The target is a putative gamma-glutamylcyclotransferase from Draconibacterium, possibly a single domain of it: MINVFVYGSLLFPEIADGLCGQTVKSEVATLKGFARVAIKGADYPAIIPMKNSEVKGKVLLHLNEKAIGLLAFYEGNEYKIVPVEVETDSLIINAIAFVWKAGYEFLEDFDWNKAQFKSESLEFYRDEIIPATVKEYYNQ

The starting binder is a nanobody of 116 residues: EVKLVESGGGLVQPGGSLRLSCAASGSTSNLFLMGWYRQTPGKQRDLVADILVVGNPNYGDSVKGRFTISRDNTKNTVYLQMNSLKPEDTAVYYCYGYTRDLTAYWGQGTQVTVSS

Residues are numbered sequentially along each chain, not by an antibody scheme. Every structure here is computed rather than measured, and every change in binding reflects how a prediction rates that variant's interface.

The site combines a helical face of the target, bearing Glu65, Ile68, Gly69 and Ala72, with strands that present Ile2, Ile81, Pro83 and Ile96. The nanobody's CDR2 lies along the helix, and its Asn56 and Asn58 form hydrogen bonds to the backbone of target Gly69 and Tyr79, respectively. CDR1 and CDR3 cover the nonpolar strand residues. Two salt bridges join the partners, from binder Arg100 to target Glu65 and from the binder's framework Asp61 to target Lys101. Each mutant is made from, and compared with, the incumbent, meaning the best design so far.

The first mutant, Phe32Trp/Tyr98Phe, ranks far worse than the starting design. In the incumbent, Phe32 of CDR1 rests against target Ile2, and Tyr98 of CDR3 against target Pro83. The mutant has no reliable docked structure in which to examine the new side chains. Tryptophan adds bulk and phenylalanine removes a hydroxyl, but their effects cannot be separated.

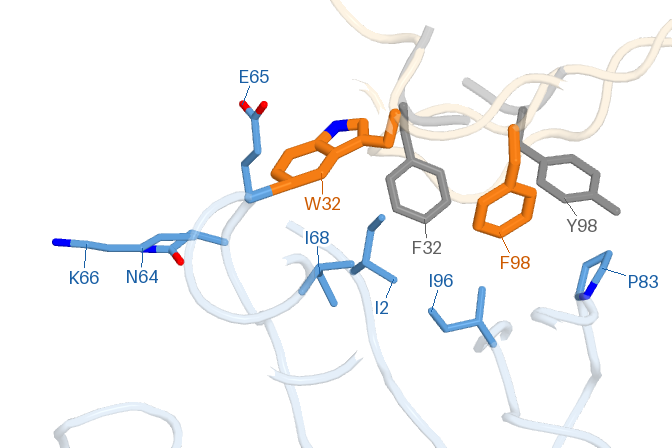
Phe32Trp/Tyr98Phe near target Ile2, Ile68, Pro83 and Ile96, with old side chains in gray, new ones in orange and target residues in blue. In every panel, a dashed line is a polar contact in that particular model; a bond that most other predictions lack is treated as absent in the text.

With Arg100Ser/Leu102Val, both in CDR3, predicted affinity is higher. The salt bridge to target Glu65 disappears, and the short serine only grazes target Met1 and Ile2. Valine keeps the leucine's contacts with target Asn94, Ala95 and Ile96 and adds Pro83. Elsewhere, binder Phe32 gains target Ile96 and binder Tyr98 gains target Ile81, while binder Asn56 loses touch with target Ala72. Smaller side chains may let the loop settle against the strands, although neither mutation can claim the credit alone. This mutant becomes the incumbent.

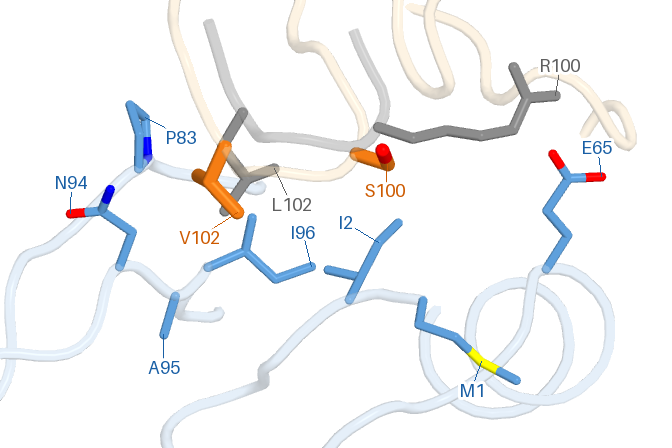
Arg100Ser/Leu102Val with target Met1, Ile2, Glu65, Pro83 and the Asn94 to Ile96 stretch.

Leu52Asn/Asn56Asp, in CDR2, has a strongly negative predicted effect. Binder Leu52 normally meets target Ile68, and binder Asn56 bonds to the backbone of target Gly69; the mutant cannot be placed with confidence. Asparagine brings a polar group to a nonpolar contact, and aspartate lacks the amide that can donate a hydrogen bond to a backbone carbonyl. Either could be costly.

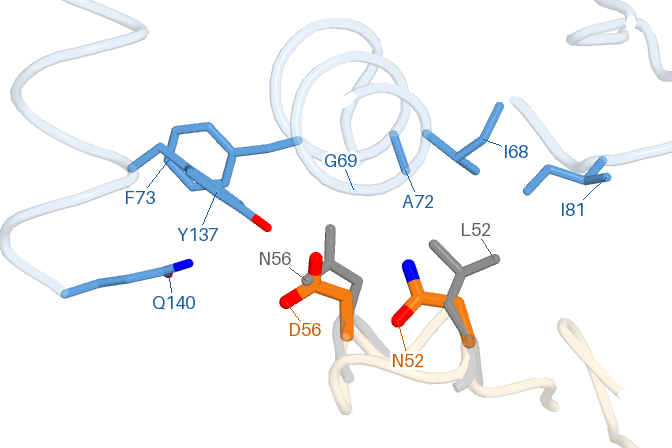
Leu52Asn/Asn56Asp laid onto the earlier design's pose, near target Ile68, Gly69, Ala72 and Ile81.

Val54Asn also ranks far worse. The valine, in CDR2, lies against target Glu65, and without it the predicted binding mode becomes uncertain. Although glutamate is charged at its tip, its stem is hydrocarbon, and a compact nonpolar neighbor may suit it better than an amide does.

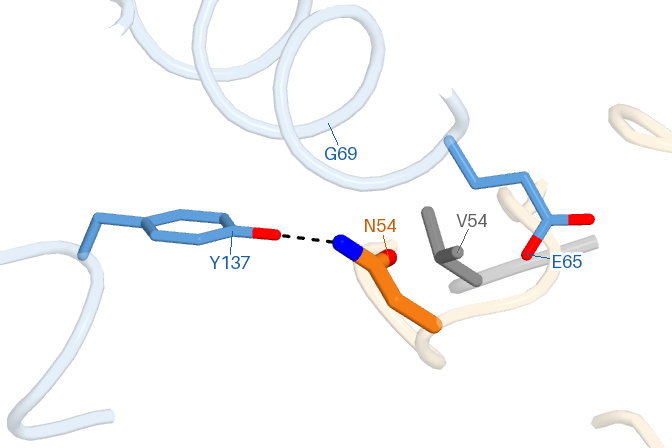
Val54Asn beside target Glu65, Gly69 and Tyr137.

For Phe32Leu, predicted affinity is much lower. The incumbent's phenylalanine spans target Ile2 and Ile96, whereas the leucine mutant yields no dependable complex. In this background, the smaller side chain may leave the patch poorly filled.

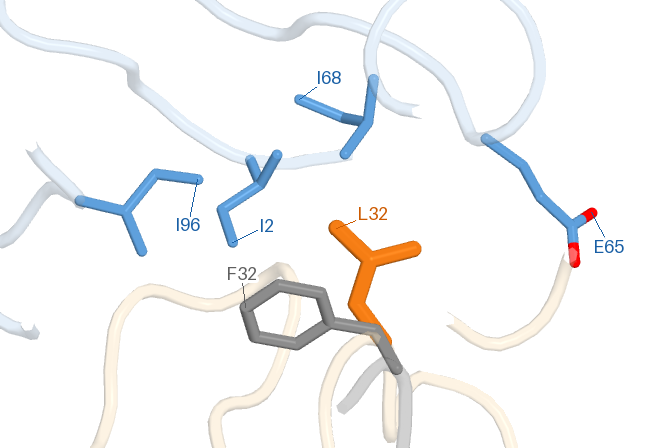
Phe32Leu among target Ile2, Glu65, Ile68 and Ile96.

Tyr98Leu ranks far better and takes over as the incumbent. The tyrosine touches target Ile81 and Pro83; the leucine keeps only Pro83, and binder Ser100 now sits firmly against target Ile2. As a single mutation, it earns the credit itself. A smaller aliphatic side chain may fit beside the proline more easily than an aromatic ring, though the contacts alone do not explain so large a gain.

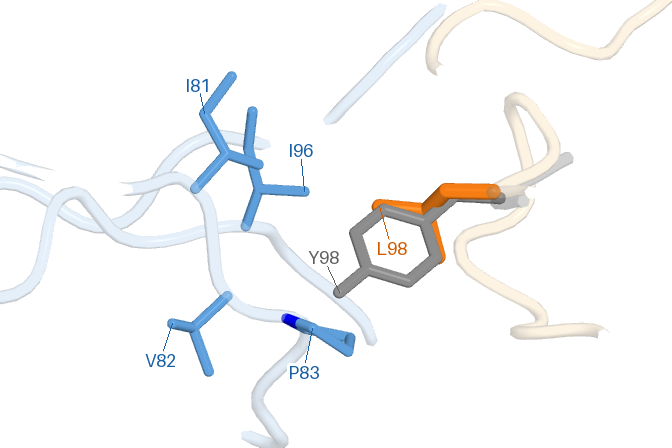
Tyr98Leu beside target Ile81, Val82, Pro83 and Ile96.

The predicted effect of Phe32Leu/Pro57Thr is positive, and both mutations are carried forward. Binder Phe32 by now touches target Ile2, Ile68 and Ile96, and leucine retains the first two. Position 57, in CDR2, makes no consistent contact as either proline or threonine, but nearby binder Leu52 gains target Ile81, and binder Asn56 draws close against target Gly69. Replacing proline may free the loop to adjust. Since Phe32Leu alone ranked far worse earlier, its effect seems to depend on context, which here includes both Thr57 and Leu98.

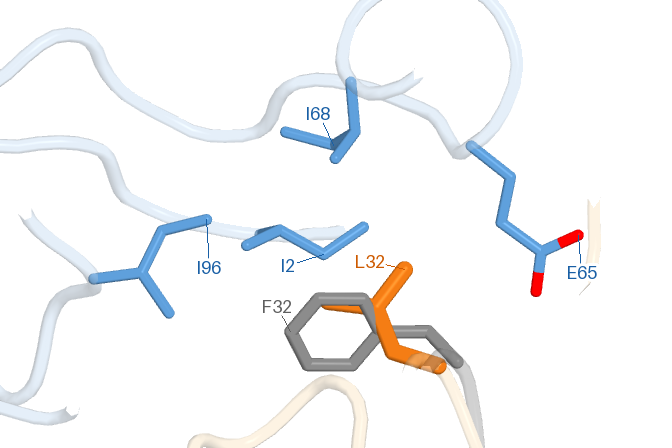
Phe32Leu, one mutation of this pair, with target Ile2, Glu65, Ile68 and Ile96.

Leu52Val/Ser100Tyr ranks far below the new incumbent. Binder Leu52 bridges target Ile68 and Ile81, and binder Ser100 adjoins target Ile2, but no trustworthy arrangement emerges for the mutant. Valine may be too short to reach both isoleucines, or tyrosine too large for the serine's place.

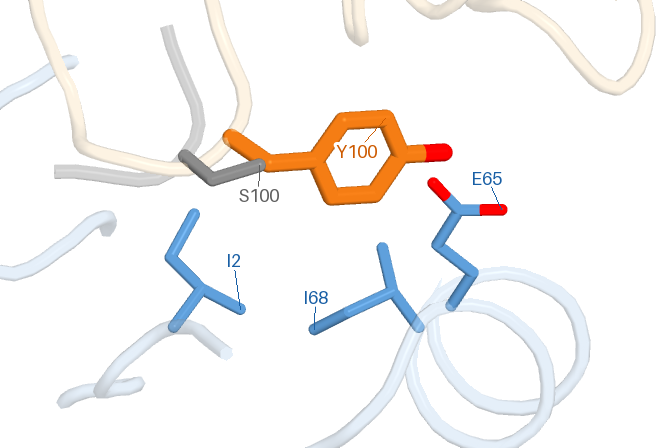
Ser100Tyr, one mutation of this pair, near target Ile2, Glu65 and Ile68.

Predicted affinity is likewise much lower for Leu52Phe/Tyr59Phe, whose placement on the target is unresolved. A rigid ring at binder position 52 could crowd target Ile68 and Ile81. Tyr59, in CDR2, takes part in backbone hydrogen bonding with target Asn77 and Lys101, and those contacts offer no clear reason why losing its hydroxyl should matter.

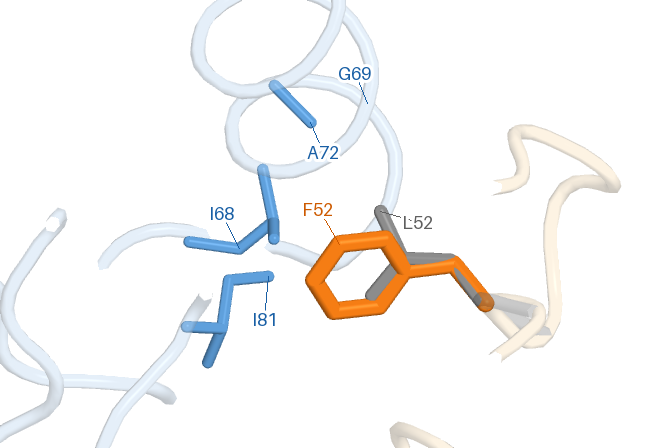
Leu52Phe laid onto the earlier design's pose, with target Ile68, Gly69, Ala72 and Ile81.

Leu52Met on its own has a large negative predicted effect. The leucine's contacts with target Ile68 and Ile81 give way to an uncertain pose. Methionine is nonpolar and of similar volume, but unbranched and more flexible, which suggests that this spot selects for shape as well as hydrophobicity.

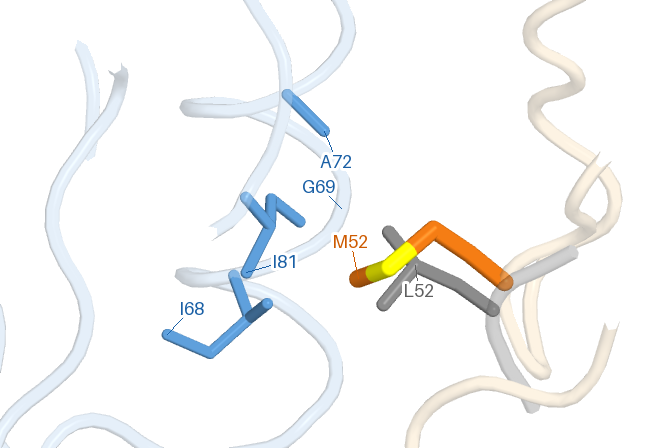
Leu52Met near target Ile68, Gly69, Ala72 and Ile81.

Val54Asp ranks worse. The aspartate gives up the valine's contact with target Glu65 and forms a hydrogen bond to target Tyr137, while binder Asn56 loses both its hydrogen bond and its close contact with target Gly69. The new bond apparently does not repay these losses. Charge repulsion from Glu65 may contribute, but neutral asparagine fared worse still, so loss of the nonpolar valine is the more consistent explanation.

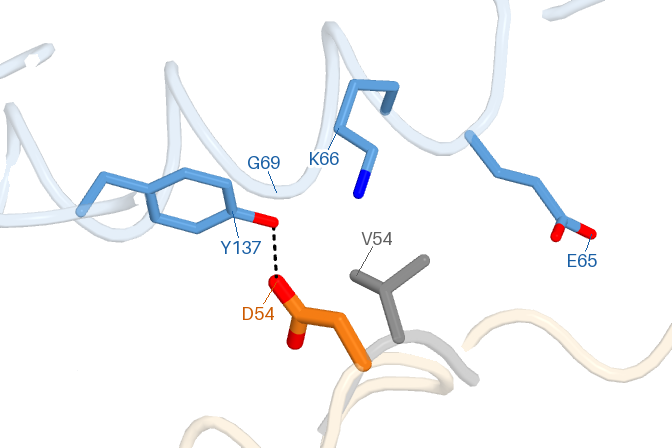
Val54Asp with target Glu65, Lys66, Gly69 and Tyr137.

With Leu52His, predicted affinity is far lower, and the nanobody finds no well-defined position. A flat, polar imidazole is plausibly a poor substitute for leucine between target Ile68 and Ile81, in keeping with a need for a branched nonpolar side chain there.

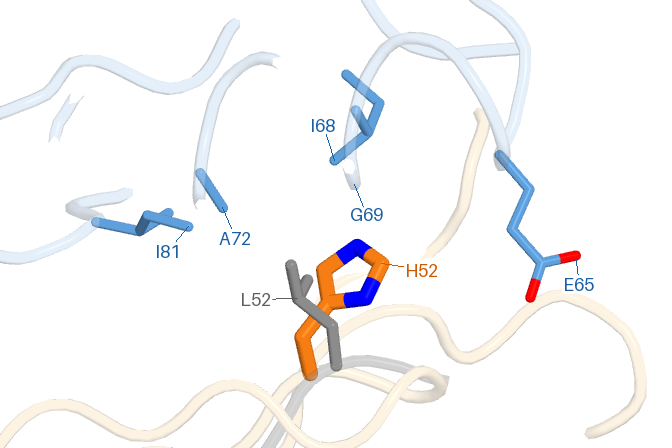
Leu52His among target Glu65, Ile68, Gly69, Ala72 and Ile81.

Leu33His/Tyr59Phe ranks far worse than the incumbent. Leu33, in CDR1, also leans on target Ile81, so histidine would bring polarity to the same nonpolar patch. The mutant's structure is too uncertain to confirm this, and the change at Tyr59, by target Asn77 and Lys101, may share the blame.

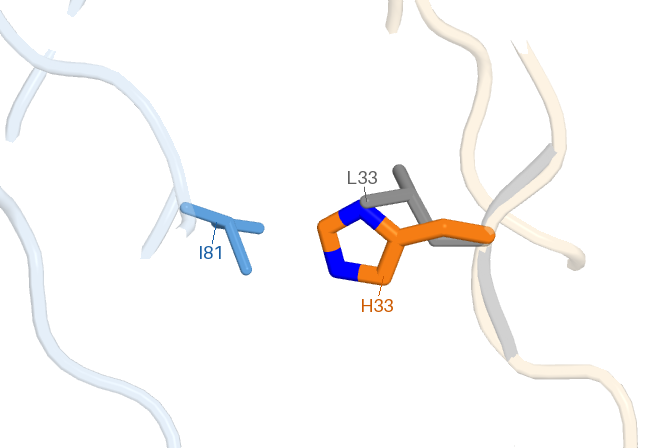
Leu33His laid onto the earlier design's pose, beside target Ile81.

Asp101Asn leaves predicted affinity essentially unchanged, and the incumbent stays. This CDR3 residue only brushes target Asn94, whether as aspartate or asparagine. Its charge seems to matter little so near the edge of the interface.

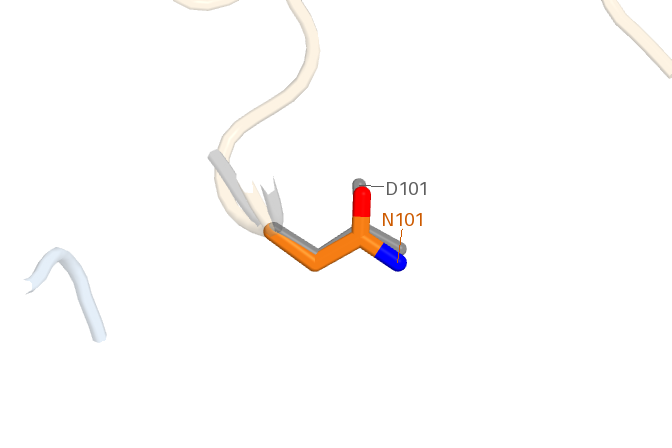
Asp101Asn, with no target residue close enough to be drawn.

For Tyr59Phe/Tyr96His, the predicted effect is strongly negative, and no credible complex results. Binder Tyr96, at the base of CDR3, has only marginal contact with target Pro83, while binder Tyr59 bonds through backbone to target Asn77 and Lys101. These contacts do not explain the loss. All three mutants containing Tyr59Phe rank far worse, which casts suspicion on it, but each carries another mutation too.

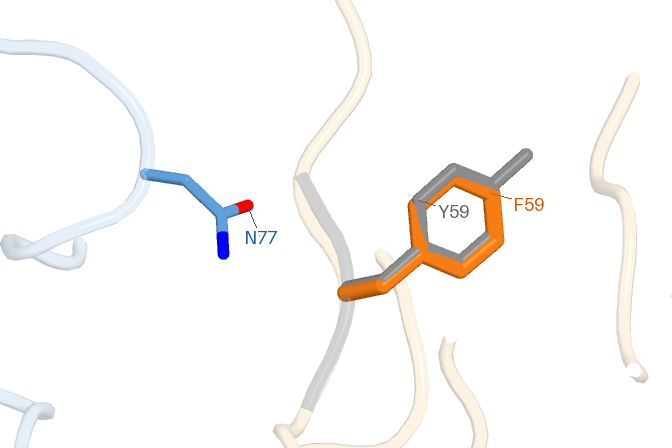
Tyr59Phe laid onto the earlier design's pose, next to target Asn77.

The best design overall carries Phe32Leu/Pro57Thr/Tyr98Leu/Arg100Ser/Leu102Val. It ranks far better than the start, and its interface is predicted with confidence.

Its sequence is: EVKLVESGGGLVQPGGSLRLSCAASGSTSNLLLMGWYRQTPGKQRDLVADILVVGNTNYGDSVKGRFTISRDNTKNTVYLQMNSLKPEDTAVYYCYGLTSDVTAYWGQGTQVTVSS

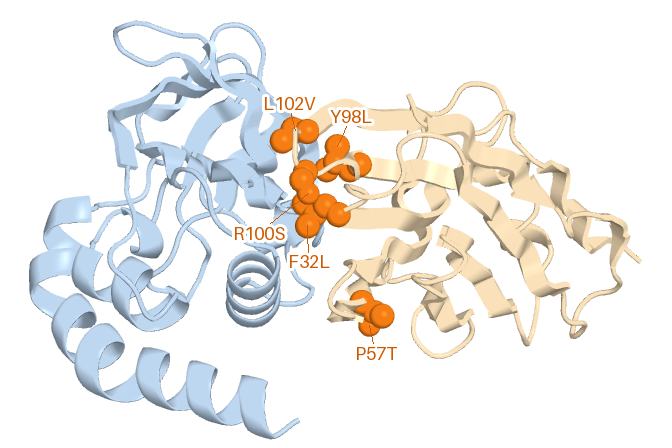
The whole final complex, with the target in pale blue, the binder in pale orange and the side chains that differ from the start as orange spheres.

Against this target, the predictions favor compact aliphatic side chains over the nonpolar patch of Ile2, Ile68, Ile81, Pro83 and Ile96. Binder position 52 is best left as leucine, between target Ile68 and Ile81: methionine and histidine each rank far worse alone, as do asparagine, valine and phenylalanine in pairs. Binder Leu33 shares target Ile81, and leucine is strongly preferred to tyrosine at binder position 98, against target Pro83. Smaller residues at binder positions 100 and 102, serine and valine, are favored together, even at the cost of the salt bridge to target Glu65. Leucine at binder position 32 is favored only in the company of Thr57 and Leu98.

Along the helix, the predictions favor nonpolar valine at binder position 54, beside target Glu65, over asparagine or aspartate. The best design also keeps the hydrogen bonds of binder Asn56, Asn58 and Tyr59 and the salt bridge from binder Asp61 to target Lys101, though none was tested in isolation. The changes to avoid are polar residues at these hydrophobic contacts, any reshaping of Leu52 and, less certainly, larger rings at binder positions 32 and 100 or removal of the Tyr59 hydroxyl.